Editing a minibinder against ketohydroxyglutarate aldolase

The target is ketohydroxyglutarate aldolase from Corallococcus.

Target sequence: MSKDVTVNVLIADPFLERIDGVVSGLRAAGLRDITVLAEVGLVQGVAREDTLAGLERVPGVSAVERSREVRVPPPGSETQ

Starting binder: SSEVDEFAEAYNEGGEVPIPLFDPKKFKRAYAIVYREKDGKEIKMIIRSEEDLELFEEFIERLEEEERNRAGAEKLREVLEELRRER

This is the structural model for those sequences.
């Protein structure tokens, strides 16, 4: 059973000025809940695990990785 | 107000702060991004250099001035130490 995963999509250097076109291709390939970090050429979103290979084939995509991120607790969290 | 002050104010307004970390062998544009939304405006600290790491530490020190930020500041210091090992 395929699960949704959060992914980082790295945009190839030649496509950085045209990132909206790459985002459209990613959406068509199944990427959802998209956040664009244009300054670093990164597109984040959620996709089914079994569609990641399809995302890699979108023109302008350099790599697709599962997201690695650290979550920082908000103000007033327990250890105060 | 410095860039650090603006980011600290945005941190104080919000929930969890995600920090995407990038493999420097695969992604050469940055090591990490610390970002927040404030008043409909995205505020980012992109960490790609030693100078950016110093700015990030100043942000952490600003948070450490307040007890309510102790948990967040401790986590941010863990991130800072990881990033310093990668440089």
């Amino acid at each position: 059973m395929s699960k949704d995963v959060t992914v980082n999509v790295l945009i190839a250097d030649p496509f950085l000025e045209r990132i909206d076109g790459v985002v459209s291709g990613l959406r068509a390939a199944g990427l959802r809940d998209i956040t664009v970090l244009a300054e670093v050429g990164l597109v984040q979103g959620v996709a089914r695990e079994d569609t990641l290979a399809g995302l890699e084939r979108v023109p302008g995509v350099s790599a697709v990785e599962r997201s690695r991120e650290v979550r920082v607790p908000p103000p007033g969290s327990e250890t105060q | 107000s410095s860039e650090v002050d603006e980011f600290a104010e945005a941190y104080n307004e919000g929930g969890e702060v995600p920090i995407p970390l990038f493999d420097p062998k695969k992604f050469k544009r940055a090591y990490a991004i610390v970002y927040r939304e404030k008043d409909g405006k995205e505020i980012k600290m992109i960490i790609r250099s030693e100078e950016d790491l110093e700015l990030f530490e100043e942000f952490i020190e600003r948070l450490e001035e307040e007890e309510r930020n102790r948990a967040g500041a401790e986590k941010l210091r863990e991130v800072l130490e990881e990033l310093r090992r990668e440089r």

Every structure and effect described here is a computed prediction, with no lab measurement behind it.

The first mutant changes the binder's Tyr11 to Val, Glu16 to Met and Val79 to Ile. Tyr11 lies against the target's Pro73, Pro74 and Pro75 and hydrogen bonds to the Pro73 backbone, Glu16 forms a salt bridge with target Arg71, and Val79 touches target Val70. The combination is predicted to weaken binding, and it yields no reliable bound structure. Losing the ring or the charge could each be responsible.

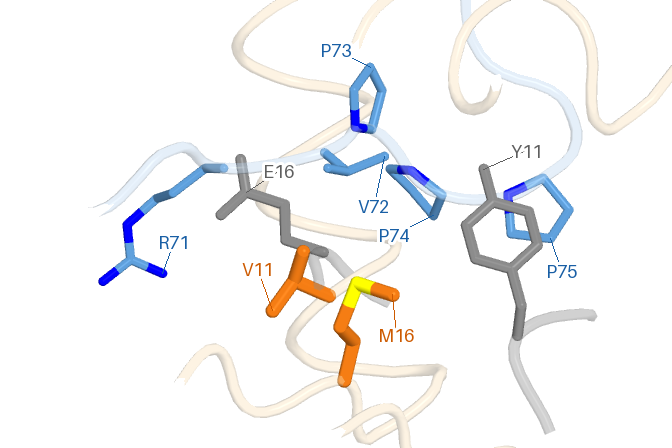
Tyr11 to Val and Glu16 to Met, overlaid on the earlier pose near target Arg71 to Pro75, with old side chains gray, new ones orange and target residues blue. Each close-up shows one of several predicted models, with close polar atoms joined by dashes; some don't hold up in repeat predictions, and the text doesn't count them.

Next come Leu21 to Gly, Ile46 to Asn and Gly72 to Arg. Leu21 pairs its backbone with the target's Arg68 and touches both it and Val70. Ile46 rests on target Glu39 and Val40, while Gly72, in the third helix, grazes target Val72 and Pro73. Predicted binding weakens sharply, with no dependable placement of the binder. Lost hydrophobic contact and crowding by the arginine are both plausible causes.

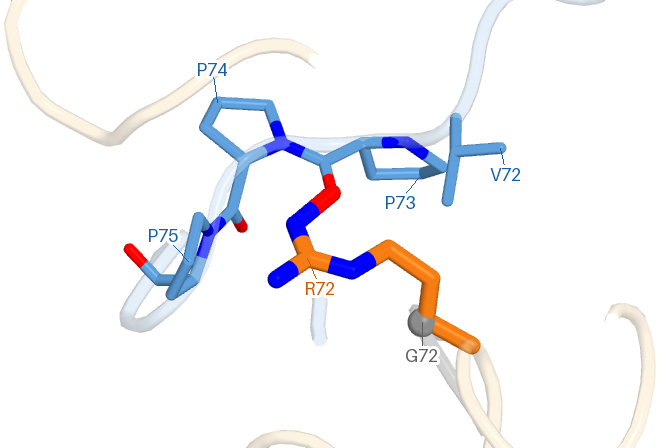
Gly72 to Arg beside target Val72 to Pro75.

The binder has its own Arg68, in a loop whose backbone hydrogen bonds to the target's Gly76. Changing Arg68 to Gln leaves predicted binding about the same, and the edit is not kept. The hydrogen bond survives, as it needs no side-chain atoms.

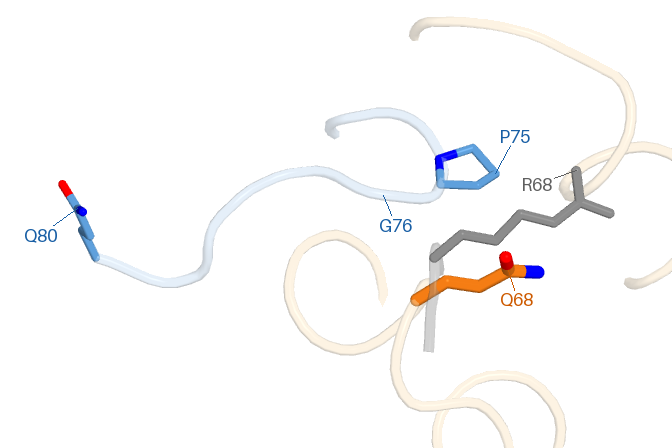
Binder Arg68 to Gln near target Pro75, Gly76 and Gln80.

Pro18 to Lys edits the first strand, where the proline only brushes the target's Glu69, Val70 and Arg71. This is predicted to strengthen binding and becomes the best design so far. Lysine lies along target Glu69 and Arg71, and the binder's Val17 gains contact with target Val72. Longer reach and a positive charge near Glu69 probably help.

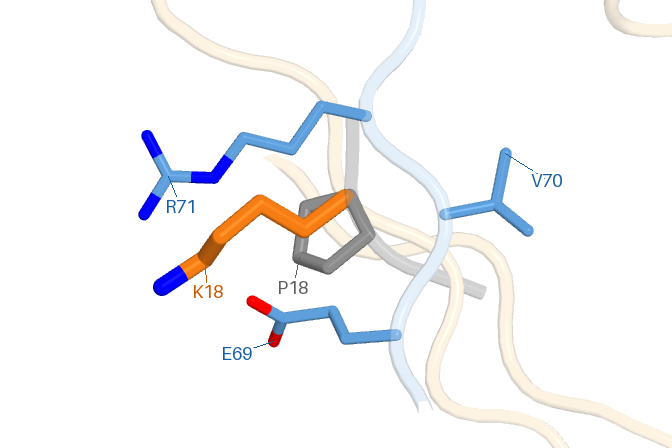
Pro18 to Lys beside target Glu69, Val70 and Arg71.

Lys18 to Glu then reverses the charge lying against those same target residues, Glu69 and Arg71. The mutant is predicted to weaken binding, so lysine stays. Glutamate forms a salt bridge with Arg71 but sits near the like-charged Glu69, and the binder's Glu16 loses its own bridge to Arg71. The two binder glutamates may be competing for one partner.

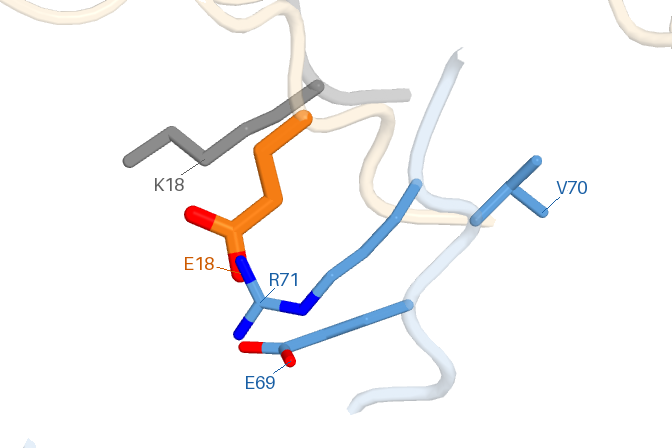
Lys18 to Glu beside target Glu69, Val70 and Arg71.

Binder Arg68 to Gly removes a side chain that now touches the target's Pro75, next to the backbone bond with Gly76. Binding is predicted to weaken greatly, and no trustworthy complex emerges. Since glutamine was tolerated, the likely problem is that glycine makes the loop too flexible.

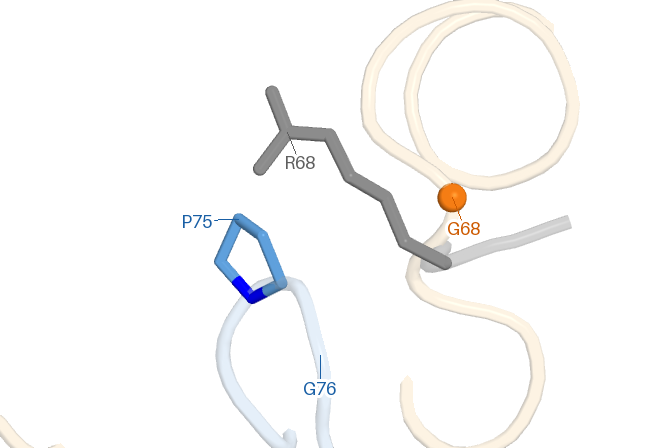
Binder Arg68 to Gly, overlaid on the earlier pose near target Pro75 and Gly76.

Back in the first strand, Pro20 to Glu replaces a ring that rests on the target's Gln44. The edit is predicted to strengthen binding and is carried forward. Glu20 hydrogen bonds to target Asn8, Ser67 and the Arg68 backbone, and binder Lys18 gains a salt bridge with target Glu69. These polar contacts apparently outweigh Glu20's own closeness to that negative charge.

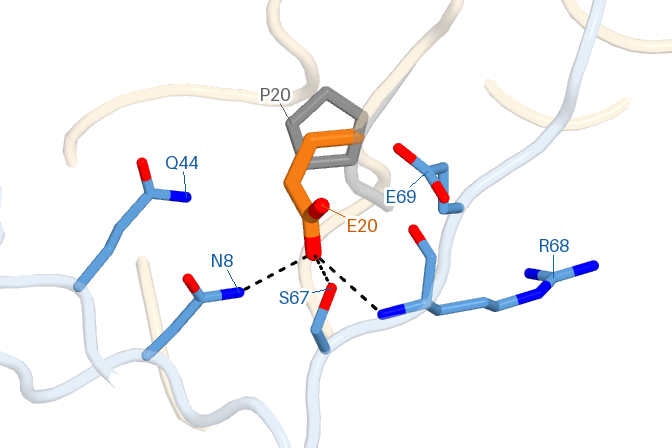
Pro20 to Glu among target Asn8, Gln44, Ser67, Arg68 and Glu69.

The following mutant combines Leu21 to Phe, Arg29 to Lys and Arg70 to Lys. Leu21 touches target Arg68 and Val70, and Arg70 skims target Thr79. Arg29, in a loop, forms a salt bridge with target Asp13, hydrogen bonds to the Ile11 and Gly41 backbones, and leans on Leu16 and Val40. Together the edits are predicted to weaken binding. Phe21 keeps the leucine's contacts and Lys70 makes no lasting ones, while Lys29 retains only the salt bridge. Lysine lacks arginine's branched spread of hydrogen bond donors, which makes it a suspect, though not a proven cause.

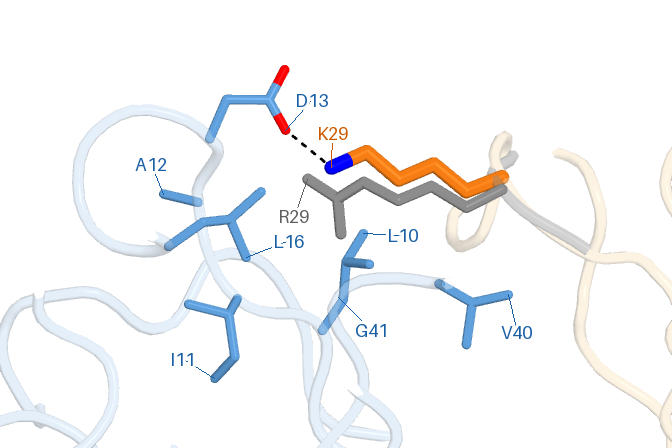
Arg29 to Lys near target Leu10 to Asp13, Leu16, Val40 and Gly41.

Tyr11 to Trp enlarges the first-helix ring that covers the target's Pro73 to Pro75. Weaker binding is predicted. Tryptophan touches target Val72 and Pro75 but loses Pro73 and Pro74, along with the hydrogen bond to the Pro73 backbone. Tyrosine's shape and hydroxyl seem better matched to these prolines.

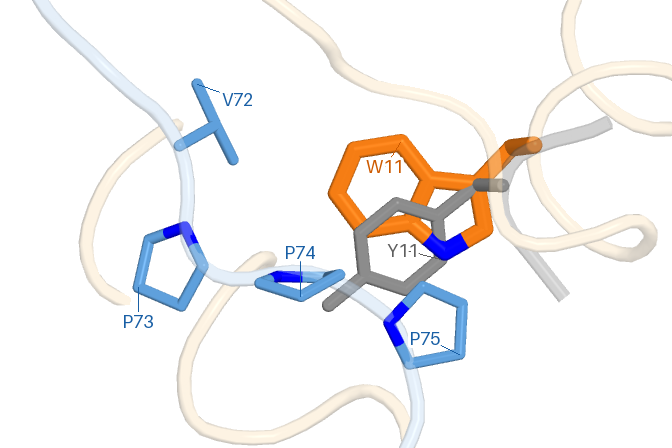
Tyr11 to Trp against target Val72 to Pro75.

In the third helix, Ala71 sits against the target's Pro73 and Ser77. Ala71 to Leu makes little difference to predicted binding, so alanine remains. Leucine also reaches target Glu78 and Thr79, suggesting there is room here but little reward for filling it.

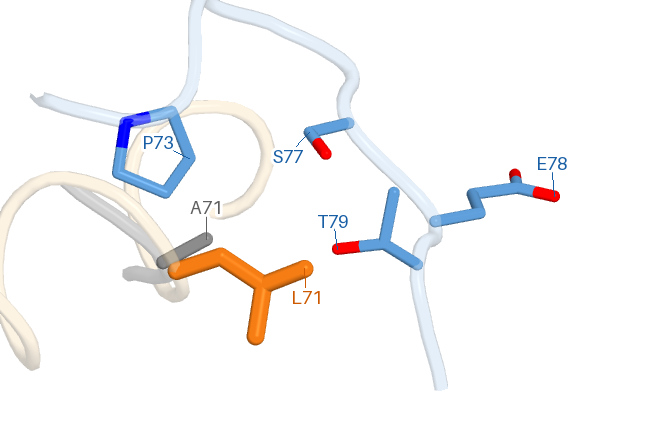
Ala71 to Leu near target Pro73, Ser77, Glu78 and Thr79.

Lys26 to Leu alters a loop residue that lies against the target's Glu65. It is predicted to strengthen binding, giving a new best design so far. Leucine touches the same glutamate, and binder Tyr11 loses some contact with target Pro73. The contacts do not explain the gain.

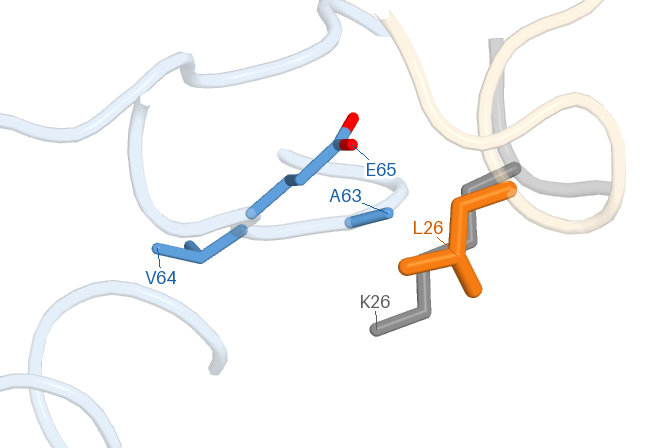
Lys26 to Leu beside target Ala63, Val64 and Glu65.

Val17 to Ile, Asn69 to Thr and Lys75 to Ile arrive together. Val17 pairs its backbone with the target's Val72 and touches its side chain, Asn69 grazes target Pro75, and Lys75 lies across target Val70 and Pro73. The set is predicted to weaken binding. Ile17 keeps the valine's contacts and Thr69 settles against Pro75, but Ile75 shifts to Val72. Binder Ile19 loses contact with that valine and Glu20 loses its bond to the target's Arg68 backbone, so the strand may be displaced.

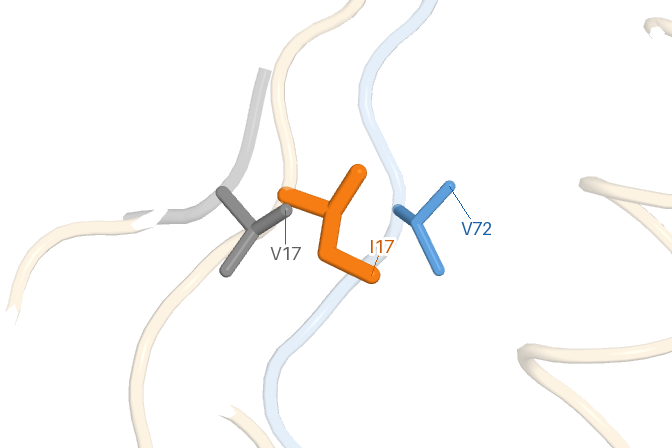
Val17 to Ile beside target Val72.

Arg48 to Val changes a loop residue that only skims the target's Glu39 and Val40. The edit is predicted to weaken binding. Valine keeps a faint contact with Val40, and so small a difference leaves the result unexplained.

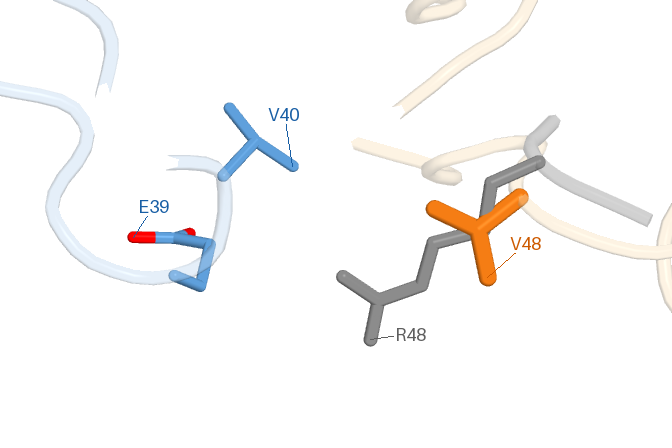
Arg48 to Val near target Glu39 and Val40.

Glu20 to Asn shortens and neutralizes the side chain bonded to the target's Asn8, Ser67 and Arg68 backbone. Predicted binding weakens. Asparagine makes none of those hydrogen bonds and only brushes its target neighbors. Relief from the like charge of target Glu69 apparently cannot make up for them.

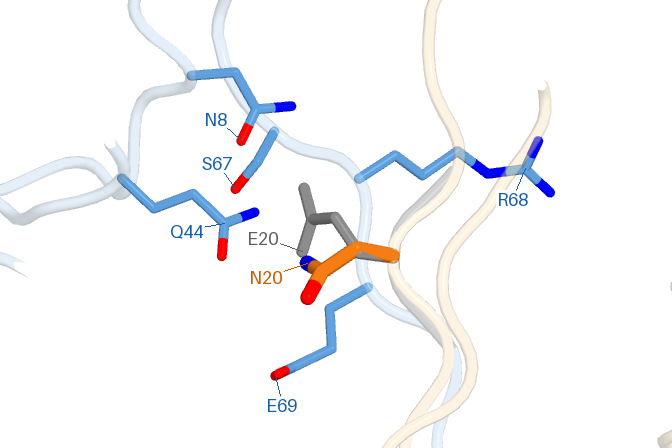
Glu20 to Asn among target Asn8, Gln44, Ser67, Arg68 and Glu69.

Another mutant carries Tyr11 to Ala, Leu26 to Met and Arg29 to Lys. These positions meet the target's prolines, its Glu65 and the site around its Asp13, respectively. A large weakening of binding is predicted. Ala11 has no lasting contact, Met26 only grazes target Leu10, Ala63 and Val64, and Lys29 again keeps just the salt bridge. Stripping contacts from separate sites at once probably explains the size of the loss.

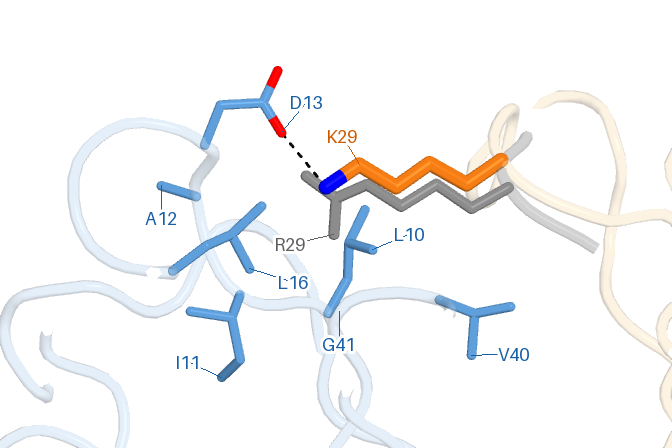
Arg29 to Lys, with target Leu10 to Asp13, Leu16, Val40 and Gly41.

Binder Arg68 to Glu flips the charge of the residue whose backbone meets the target's Gly76. Predicted binding is essentially unchanged, and arginine is retained. Glutamate keeps that bond and touches target Pro75, supporting the idea that charge matters little here.

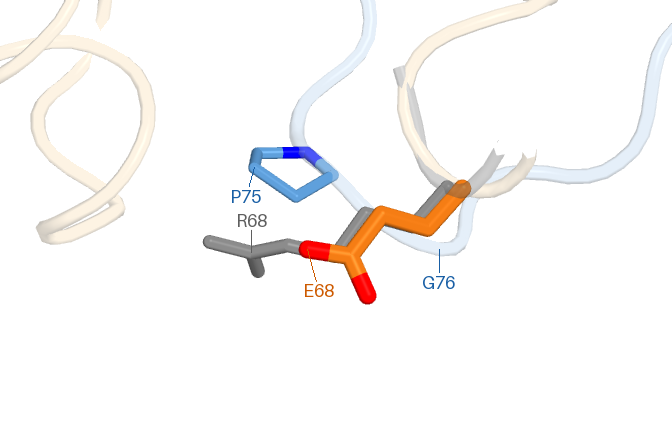
Binder Arg68 to Glu near target Pro75 and Gly76.

Arg48 to His revisits the light contact with the target's Glu39 and Val40. This is predicted to leave binding much as it was and is not adopted. Histidine grazes Val40 just as valine did, so the contacts cannot say why the two differ.

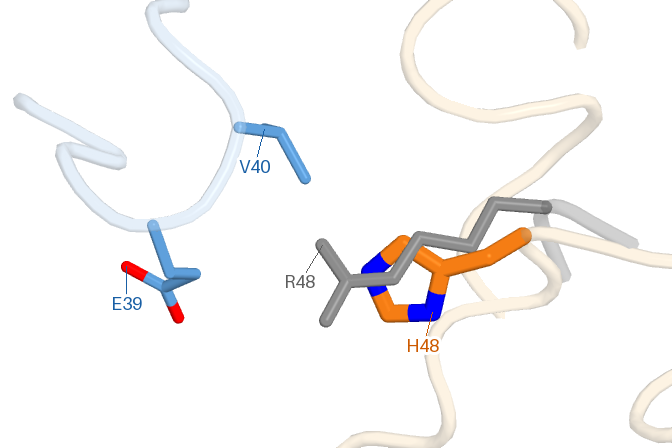
Arg48 to His near target Glu39 and Val40.

Gly15 to Ala, Val17 to Ile and Leu76 to Ile come next. Gly15, in a loop, has no lasting target contact, while Val17 and Leu76 both touch the target's Val72. The trio is predicted to strengthen binding, and all three edits are kept. Ala15 stays clear of the target, both isoleucines hold Val72, and binder Tyr11 gains contact with target Val72 and Pro73. A snugger hydrophobic cluster or a stiffer loop may be responsible. No single edit earns the credit, and Ile17 also appeared in a mutant that fared worse.

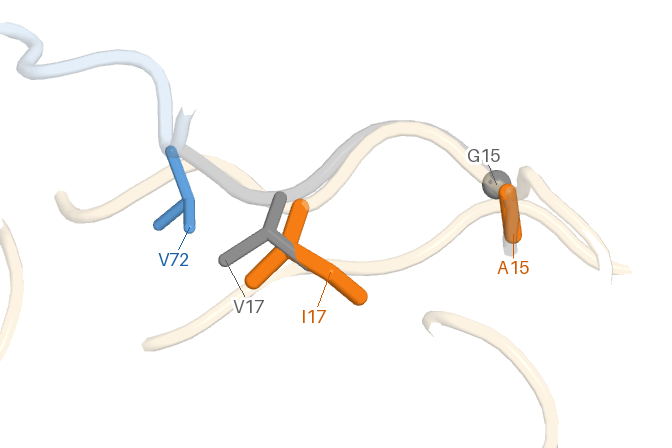
Val17 to Ile and Gly15 to Ala, shown with target Val72.

Leu21 to Phe, now alone, enlarges the strand residue that pairs with and leans on the target's Arg68. It is predicted to weaken binding, so leucine stays. Phenylalanine keeps those contacts, but binder Glu20 loses its bond to the Arg68 backbone, and the salt bridge to that arginine passes from binder Glu82 to Glu86. The ring probably disturbs its neighbors, and it may have contributed to the earlier loss alongside Lys29.

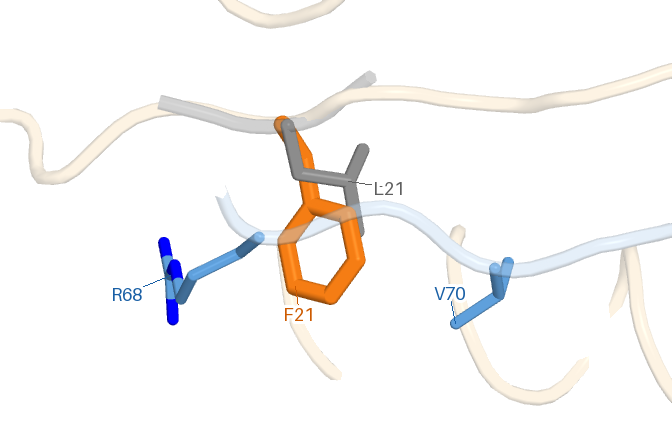
Leu21 to Phe beside target Arg68 and Val70.

The best design overall carries Gly15 to Ala, Val17 to Ile, Pro18 to Lys, Pro20 to Glu, Lys26 to Leu and Leu76 to Ile. It is predicted to bind far more strongly than the starting binder, with a confidently modelled interface.

Final binder: SSEVDEFAEAYNEGAEIKIELFDPKLFKRAYAIVYREKDGKEIKMIIRSEEDLELFEEFIERLEEEERNRAGAEKIREVLEELRRER

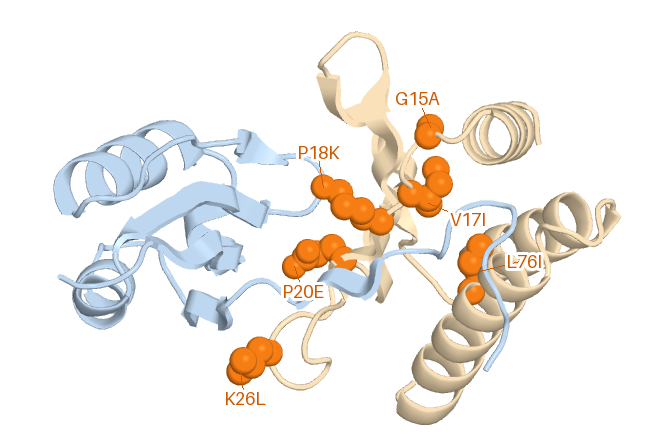
The final complex, with the target pale blue, the binder pale orange and the side chains that differ from the start as orange spheres.

The predictions favor a binder whose residues 17, 19 and 21 pair their backbones with the target's Val72, Val70 and Arg68. Along that stretch they favor lysine at 18 facing target Glu69, glutamate at 20 reaching target Asn8 and Ser67, and leucine at 21. Binder isoleucines at 17, 19 and 76 surround target Val72, and Tyr11 covers the prolines just beyond it. Elsewhere, leucine beats lysine at 26, and Arg29 appears to suit the target's Asp13 and nearby backbone, although it is never edited alone.

The predictions argue against a negative charge at binder position 18, asparagine at 20, phenylalanine at 21, tryptophan at 11 and valine at 48. Small side chains at 11 also fare badly, though only in combined edits. Binder position 68 accepts either charge but not glycine, and extra bulk at 71 brings no predicted gain.